Client: I have a nanobody and its target, a DUF4268 domain-containing protein from Lachnospiraceae.

Target: MTLSIGSSACYISLSQIRKYGHVIVEWYISDDKDLYHKFFDNKDAIETEMGVQLEWNELPEKKASRILVCKDVDFDNKEKWSEQFDWMMDMAMKMKKAFKKYL

Starting nanobody: QVQLQESGGGLVQAGDSLRLSCTTSGSTFSYYLMGWFRQAPGEEREFGASIWPSGLAFYADSVKGRFTISRDNAKNTVYLQMNSLKAEDTAVYYCAAYDLASGDDDDDDNYWGQGTQVTVSS

Modelled complex:
Amino acid sequence: MTLSIGSSACYISLSQIRKYGHVIVEWYISDDKDLYHKFFDNKDAIETEMGVQLEWNELPEKKASRILVCKDVDFDNKEKWSEQFDWMMDMAMKMKKAFKKYL
Amino acid sequence: QVQLQESGGGLVQAGDSLRLSCTTSGSTFSYYLMGWFRQAPGEEREFGASIWPSGLAFYADSVKGRFTISRDNAKNTVYLQMNSLKAEDTAVYYCAAYDLASGDDDDDDNYWGQGTQVTVSS
Repeated sequence: MTLSIGSSACYISLSQIRKYGHVIVEWYISDDKDLYHKFFDNKDAIETEMGVQLEWNELPEKKASRILVCKDVDFDNKEKWSEQFDWMMDMAMKMKKAFKKYL
Repeated sequence: QVQLQESGGGLVQAGDSLRLSCTTSGSTFSYYLMGWFRQAPGEEREFGASIWPSGLAFYADSVKGRFTISRDNAKNTVYLQMNSLKAEDTAVYYCAAYDLASGDDDDDDNYWGQGTQVTVSS
């Protein structure tokens, strides 16, 4: 699932890795390493504002760069699905607020 | 293609420790989510532990506090330190690698080793 942030170059992606029991919220940069490095130069401020540590993947051999946060989840427990979705939306909102400052 | 080679399995007594290693060959290790899964006879393969490129680690409840996953990106190697082993830990242990650069939910982006047997006698 993707969420527009008003740019064709960046978006927020919500995804999952079921075998590992992870859900992922990601800031995706389609093709702009200078923008990735601008965000990375402000890593401490971004992570402090969001209250989480992020996985910073420049991917120098790829056009895209990916900056993400994950949470472990039990995908088979339906009673937890609402909580998981709420966490993902909360992270997406925080990520949008924090990263847009540097666009 | 990524190839994964596990080592360090064997026969041990309950209460013992054992350290598994998994070395990768091929693509860039630094962008892989690495994991250890296990499969006991007659059961499905189950998640044991994972470690992100940053070093952030996650564990199944059944091994939390006893197992420690770690990685050495310079050596393209992931480790599983298994302490306080129980008979229930008897299984084939599989190293796994998930390519975070792909961004897909597809399980086809996950690579498996051949497995190493761990047998814990009481």

How does it sit?

Consultant: All structures and outcomes here are computed, with no experimental confirmation. Numbering runs sequentially along each chain, without an antibody scheme.

The binder's L33, F37, F47, Y98 and N110 surround the target's helical Y20, and D107 forms a salt bridge with neighbouring K19. In CDR2, W52 and F58 cover target strands around H22 and C70, while S50 and S54 hydrogen-bond to H22 and E55. CDR1's Y31 and CDR3's A101 touch the target's L59 loop, and CDR3's backbone bonds to R66.

Client: Does A101L/D105I, in CDR3, leave predicted binding intact?

Consultant: No, it severely impairs it. L101 reaches the target's K62 but loses the backbone bond to R66, while I105 settles against S15, I17 and I24. The binder's Y31 leaves N57 and P60. Added hydrophobic contact is not enough, though neither replacement can be blamed alone.

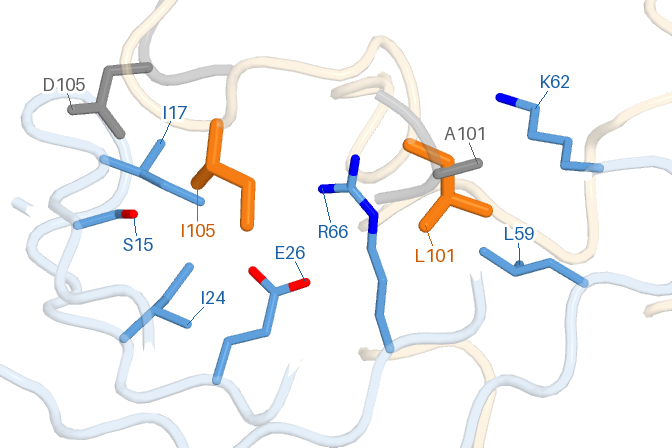
A101L/D105I near target I17, I24, L59 and K62, with old side chains gray, new ones orange and target residues blue. In every panel, a dashed line is a polar contact in that particular model; the text counts only contacts that most of the models share.

Client: Does Y98H/D105H improve predicted binding, or is it a liability?

Consultant: It improves it. H98 keeps the tyrosine's contacts with the target's I17 and Y20. H105 rests against I17 and I24, whereas the aspartate only grazed S15 and Q16. A ring may suit that hydrophobic patch better than a carboxylate, but the credit belongs to the pair. This becomes the parent sequence, on which further variants build.

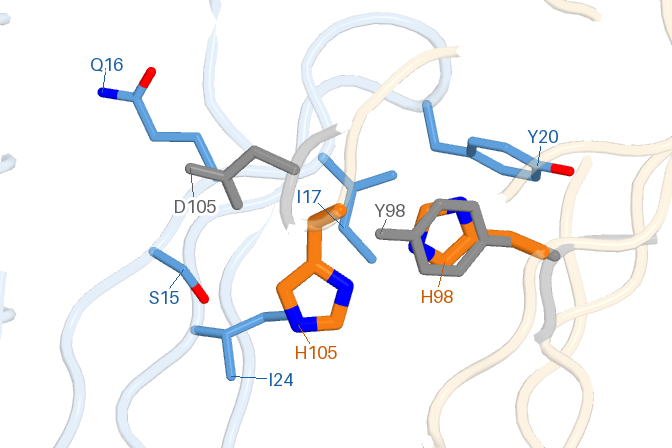
Y98H/D105H beside target I17, Y20 and I24.

Client: Would L100K/H105K hurt the modelled grip?

Consultant: No, it should hold steady. Binder L100 made little contact; lysine touches the target's I24 and pairs with E26, but approaches the like-charged R66. K105 gives up the histidine's contacts with I17 and I24. Gains and losses may cancel, and the parent stays.

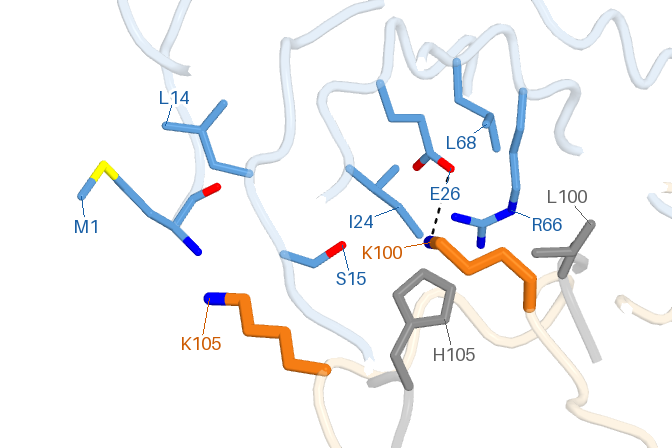
L100K/H105K near target I24, E26 and R66.

Client: How would you characterise the impact of L33G/L100P on the bound state?

Consultant: It is predicted to be greatly destabilised, with no reliable placement of the binder. Glycine removes the CDR1 side chain that met the target's Y20, and proline restricts CDR3's backbone. Either could be responsible.

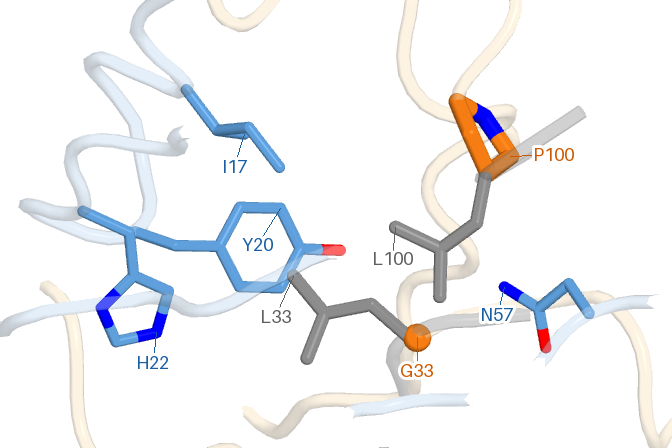
L33G/L100P laid onto the parent's pose, near target I17, Y20, H22 and N57.

Client: Might S54A be expected to bind more poorly?

Consultant: Yes, poorer binding is expected. Alanine keeps the backbone bond to the target's E55 but loses the side-chain hydrogen bond. With nothing else replaced, that polar link is the likely cause.

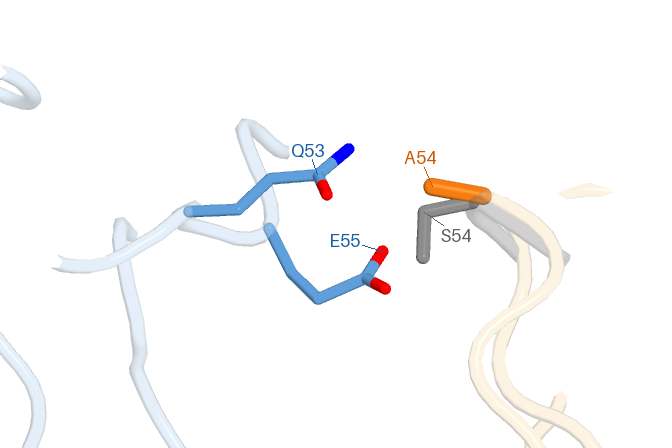
S54A beside target Q53 and E55.

Client: With S54K/L56R, is the binder predicted to hold on more firmly?

Consultant: No, far less firmly. K54 lies against the target's E55 without either of serine's bonds. R56 bonds to the backbone of C70, which leucine only brushed, but binder D107 loses its salt bridge to K19. A positive charge near a glutamate does not guarantee a pairing.

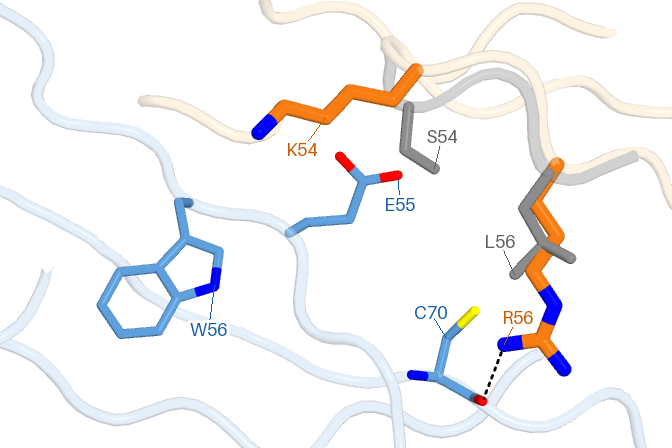
S54K/L56R near target E55 and C70.

Client: Does W52L leave predicted binding intact?

Consultant: Yes, and it improves it. Tryptophan spanned the target's H22, I24, E55, L68 and C70; leucine retains only E55 and C70. However, binder F47 now reaches H22 and F58 reaches K71, so a smaller hydrophobic side chain may let its neighbours settle closer. W52L joins the parent sequence.

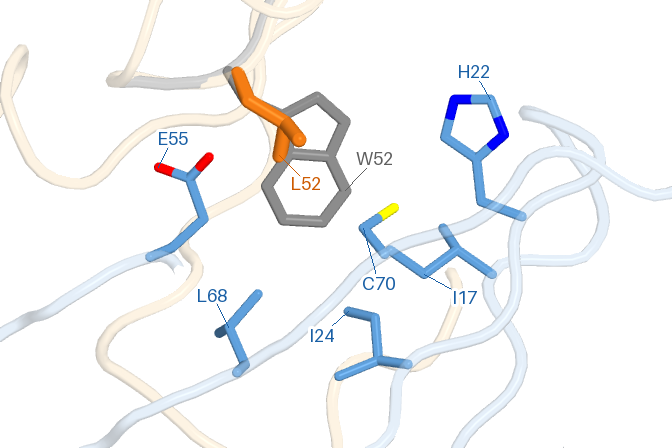
W52L among target H22, I24, E55, L68 and C70.

Client: Is Y31T a predicted improvement or a liability?

Consultant: Neither; it's neutral. Threonine only skims the target's L59, where tyrosine rested, and binder A101 loses touch with K62. The ring seems dispensable, though the parent keeps it.

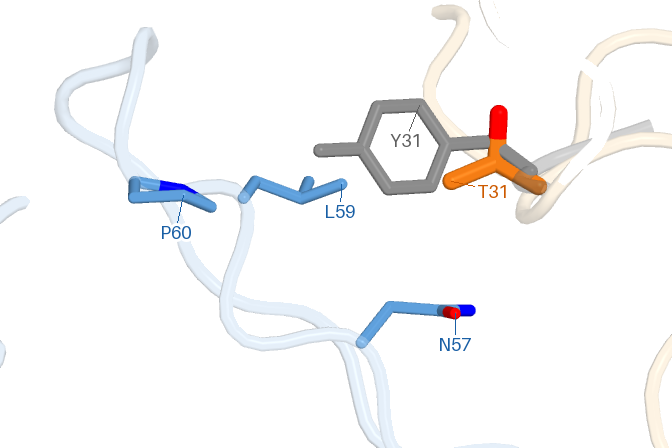
Y31T beside target N57, L59 and P60.

Client: Would S50T/F58N weaken the computed grip?

Consultant: No, it should be much the same. T50 preserves the hydrogen bond to the target's H22. N58 trades a broad aromatic contact across H22, C70, K71 and D72 for a hydrogen bond to D72. New backbone bonds from binder L33 and G35 to Y20 may offset lost framework contacts. The parent is unchanged.

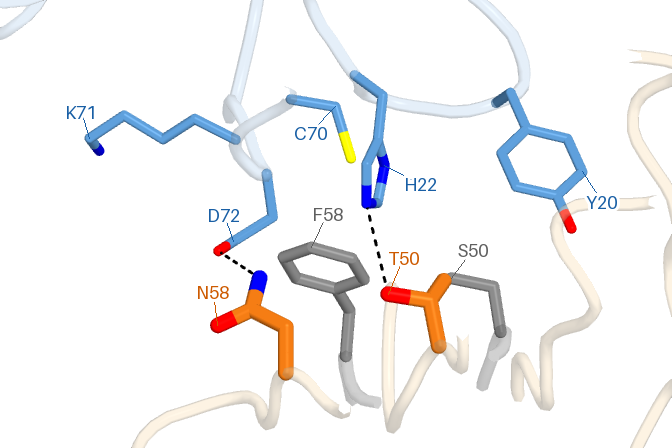
S50T/F58N near target Y20, H22, C70 and D72.

Client: What does A101V/D104S do to the bound state?

Consultant: It is predicted to be essentially unaltered, so neither is kept. V101 retains the target's L59 and the backbone bond to R66, exchanging K62 for contact with N57 and R66. Binder position 104 hardly engages the target as either residue.

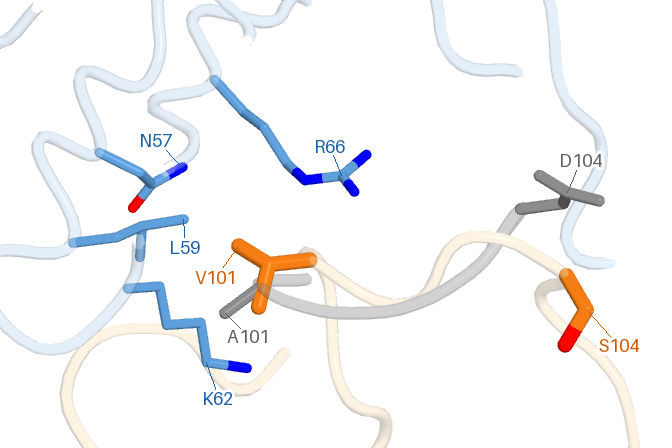
A101V/D104S near target N57, L59, K62 and R66.

Client: Should L100G/N110Y be expected to bind more poorly?

Consultant: Yes, much more poorly. G100 gains a backbone bond to the target's R66, and Y110 exchanges asparagine's hydrogen bond to Y20 for bonds to the R18 and K19 backbone. But the binder shifts, pulling F47 from H22, F58 from K71 and A101 from L59. A looser loop or the bulkier ring could drive that movement.

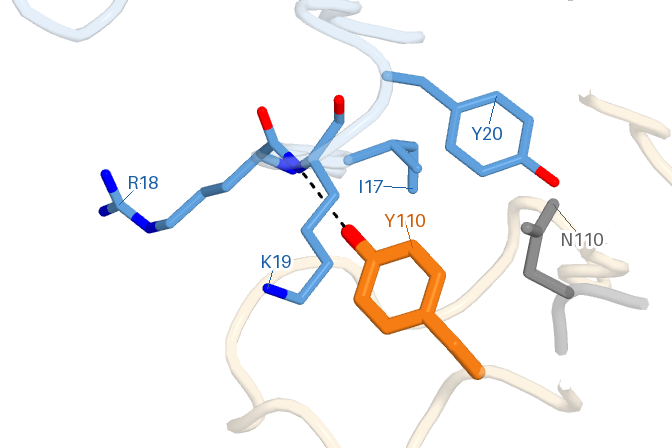
N110Y beside target I17, R18, K19 and Y20.

Client: Does F58P/N110S give a firmer predicted hold?

Consultant: No, about as firm as before. Proline abandons most of phenylalanine's strand contacts, and S110 touches the target's Y20 without hydrogen-bonding to it. Backbone bonds from binder L33 and G35 to Y20 appear again, perhaps compensating. The parent stands.

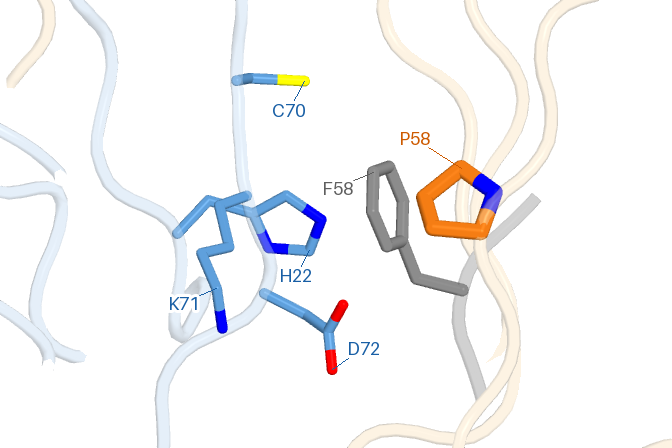
F58P near target H22, C70, K71 and D72.

Client: Does modelled binding survive L52D?

Consultant: No, it is badly impaired, and no dependable bound arrangement emerges. Leucine lay against the target's E55 and C70. Aspartate would put negative charge beside that glutamate and remove hydrophobic cover, a plausible reason for the loss.

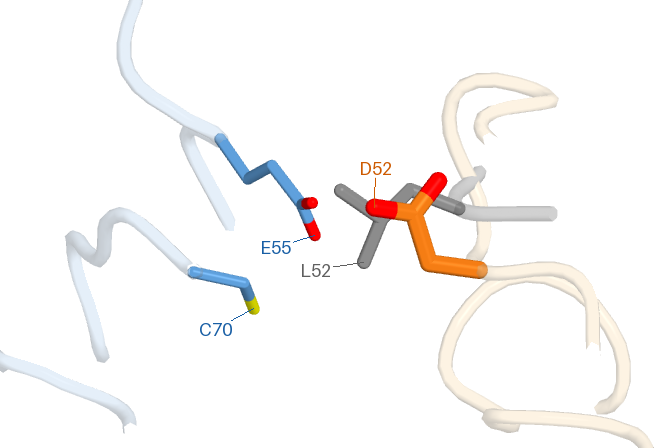
L52D beside target E55 and C70.

Client: Does S54R help or harm predicted binding?

Consultant: Neither, and serine stays. Arginine keeps the backbone bond to the target's E55, forms a salt bridge with it and hydrogen-bonds to Q53. Unlike alanine or lysine, it preserves a polar side-chain link to E55, which seems to matter more than size or charge.

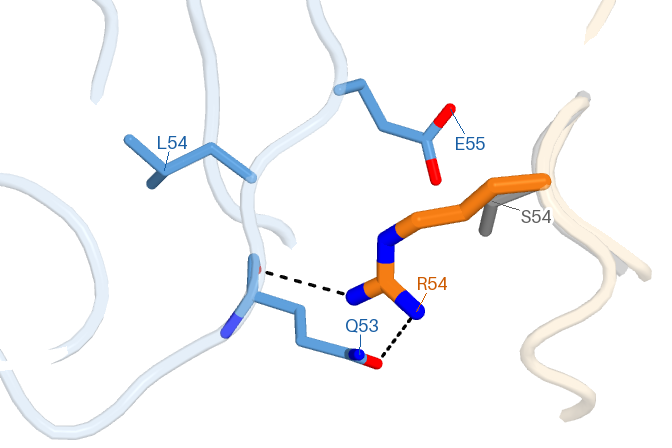
S54R beside target Q53 and E55.

Client: Would G103D/D108G hurt the predicted grip?

Consultant: No, it would improve it. D103 forms a salt bridge with the target's R66, which glycine scarcely reached. That pairing plausibly outweighs the lost bonds from binder A101 to R66 and N110 to Y20. Position 108 makes no lasting contact either way, though glycine could help the loop adjust. Both enter the parent sequence.

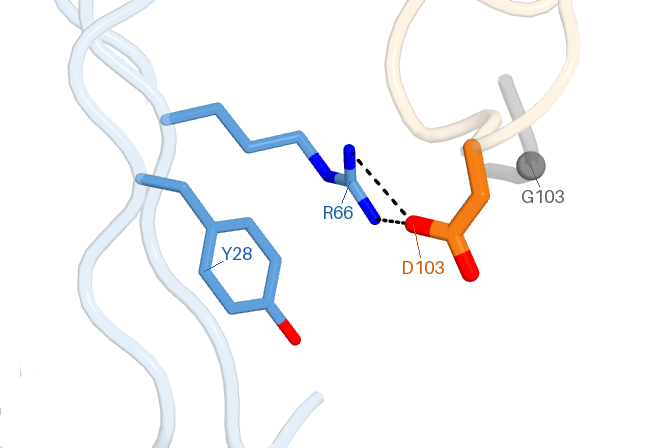
G103D near target Y28 and R66.

Client: How does H105D/N110I affect the bound state?

Consultant: It is predicted to be destabilised. I110 gains contact with the target's K19 and Y20, but D105 withdraws from I17 and I24, and binder S102 loses its bond to R66. This fits a preference for histidine over aspartate at 105, without isolating it.

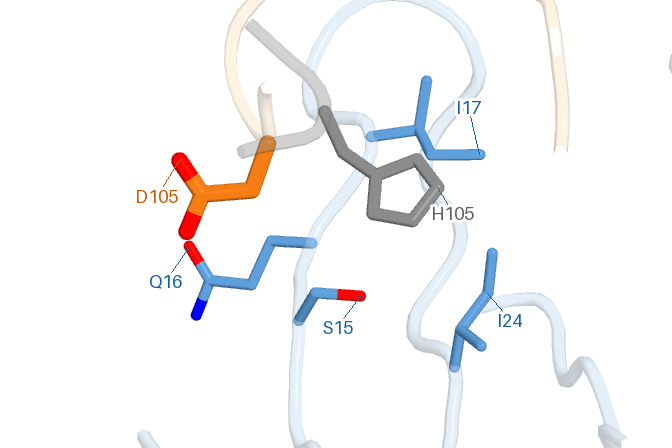
H105D near target S15, Q16, I17 and I24.

Client: Might H98Y/S102L be expected to bind more poorly?

Consultant: Yes, poorer binding is expected. Y98 still meets the target's I17 and Y20, and L102 keeps the backbone bond to R66. Binder H105 loses I17 and F47 loses H22, but other bonds return, so the contacts offer no clear explanation.

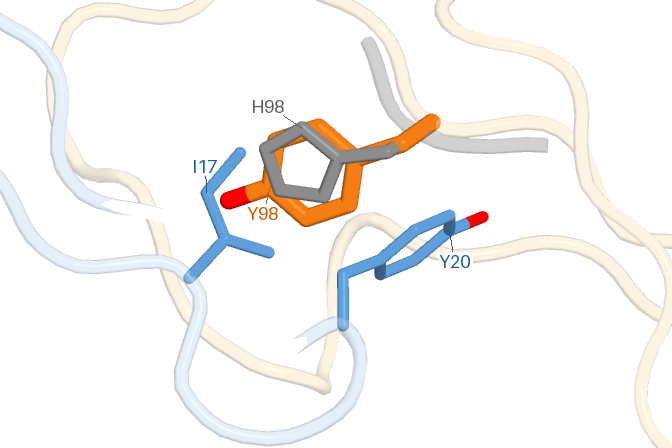
H98Y beside target I17 and Y20.

Client: With L33F, is the predicted hold any firmer?

Consultant: No, about the same. Phenylalanine extends from the target's Y20 to H22 and C70 and adds a backbone bond to Y20. Meanwhile binder F47 leaves Y20 and F37 leaves K19, so contact seems merely redistributed. Leucine remains.

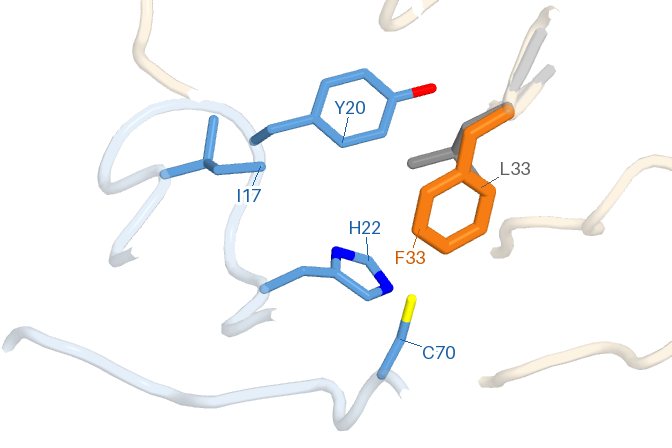
L33F near target Y20, H22 and C70.

Client: Does A96Q/L100Y leave predicted binding intact?

Consultant: No, it impairs it severely, leaving no trustworthy pose. Binder A96 sat just off the target's Y20, and L100 lightly bordered I24, E26 and R66. Both replacements add bulk, so crowding is possible, but unconfirmed.

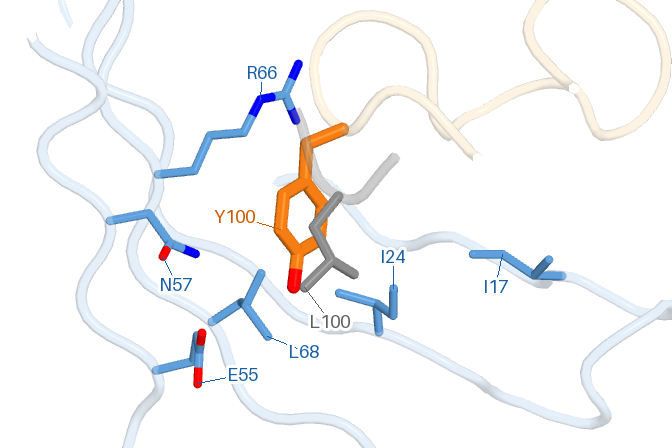
A96Q/L100Y, showing L100Y near target I24, R66 and L68.

Client: Which design comes out best overall?

Consultant: The one carrying W52L/Y98H/G103D/D105H/D108G. It is predicted to bind far better than the start, with a confidently modelled interface.

Final nanobody: QVQLQESGGGLVQAGDSLRLSCTTSGSTFSYYLMGWFRQAPGEEREFGASILPSGLAFYADSVKGRFTISRDNAKNTVYLQMNSLKAEDTAVYYCAAHDLASDDHDDGDNYWGQGTQVTVSS

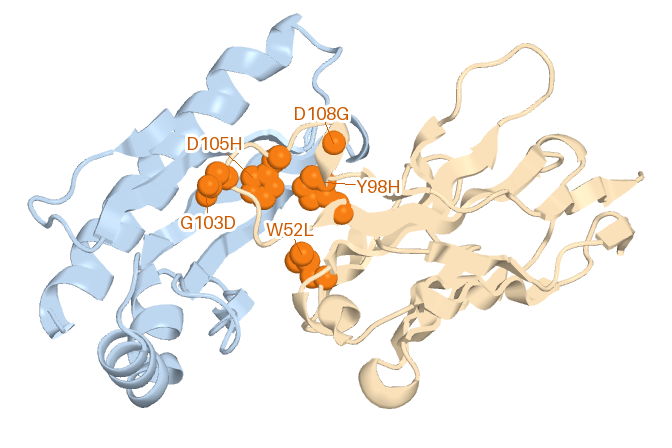
The final complex, with the target pale blue, the binder pale orange and side chains differing from the start as orange spheres.

Client: What does this target want from a binder?

Consultant: The predictions favor enclosing the target's Y20 with hydrophobic and ring side chains, here binder L33, F37, F47 and H98. Along the strands, they favor a small hydroxyl residue at binder 50 for H22, a moderate hydrophobe at 52 against C70, and serine or arginine at 54 bonding to E55. In CDR3, they favor histidine at 105 over the target's I17 and I24 and aspartate at 103 facing R66, although each arrives with a partner replacement. The rings at binder 31 and 58 appear negotiable.

They disfavor an acid at 52 and losing the polar link at 54. Paired variants also advise caution with glycine at 33, proline, glycine or tyrosine at 100, and added bulk at 96 or 110. Extra contacts alone do not improve predicted binding, especially when they come at the expense of neighbouring ones.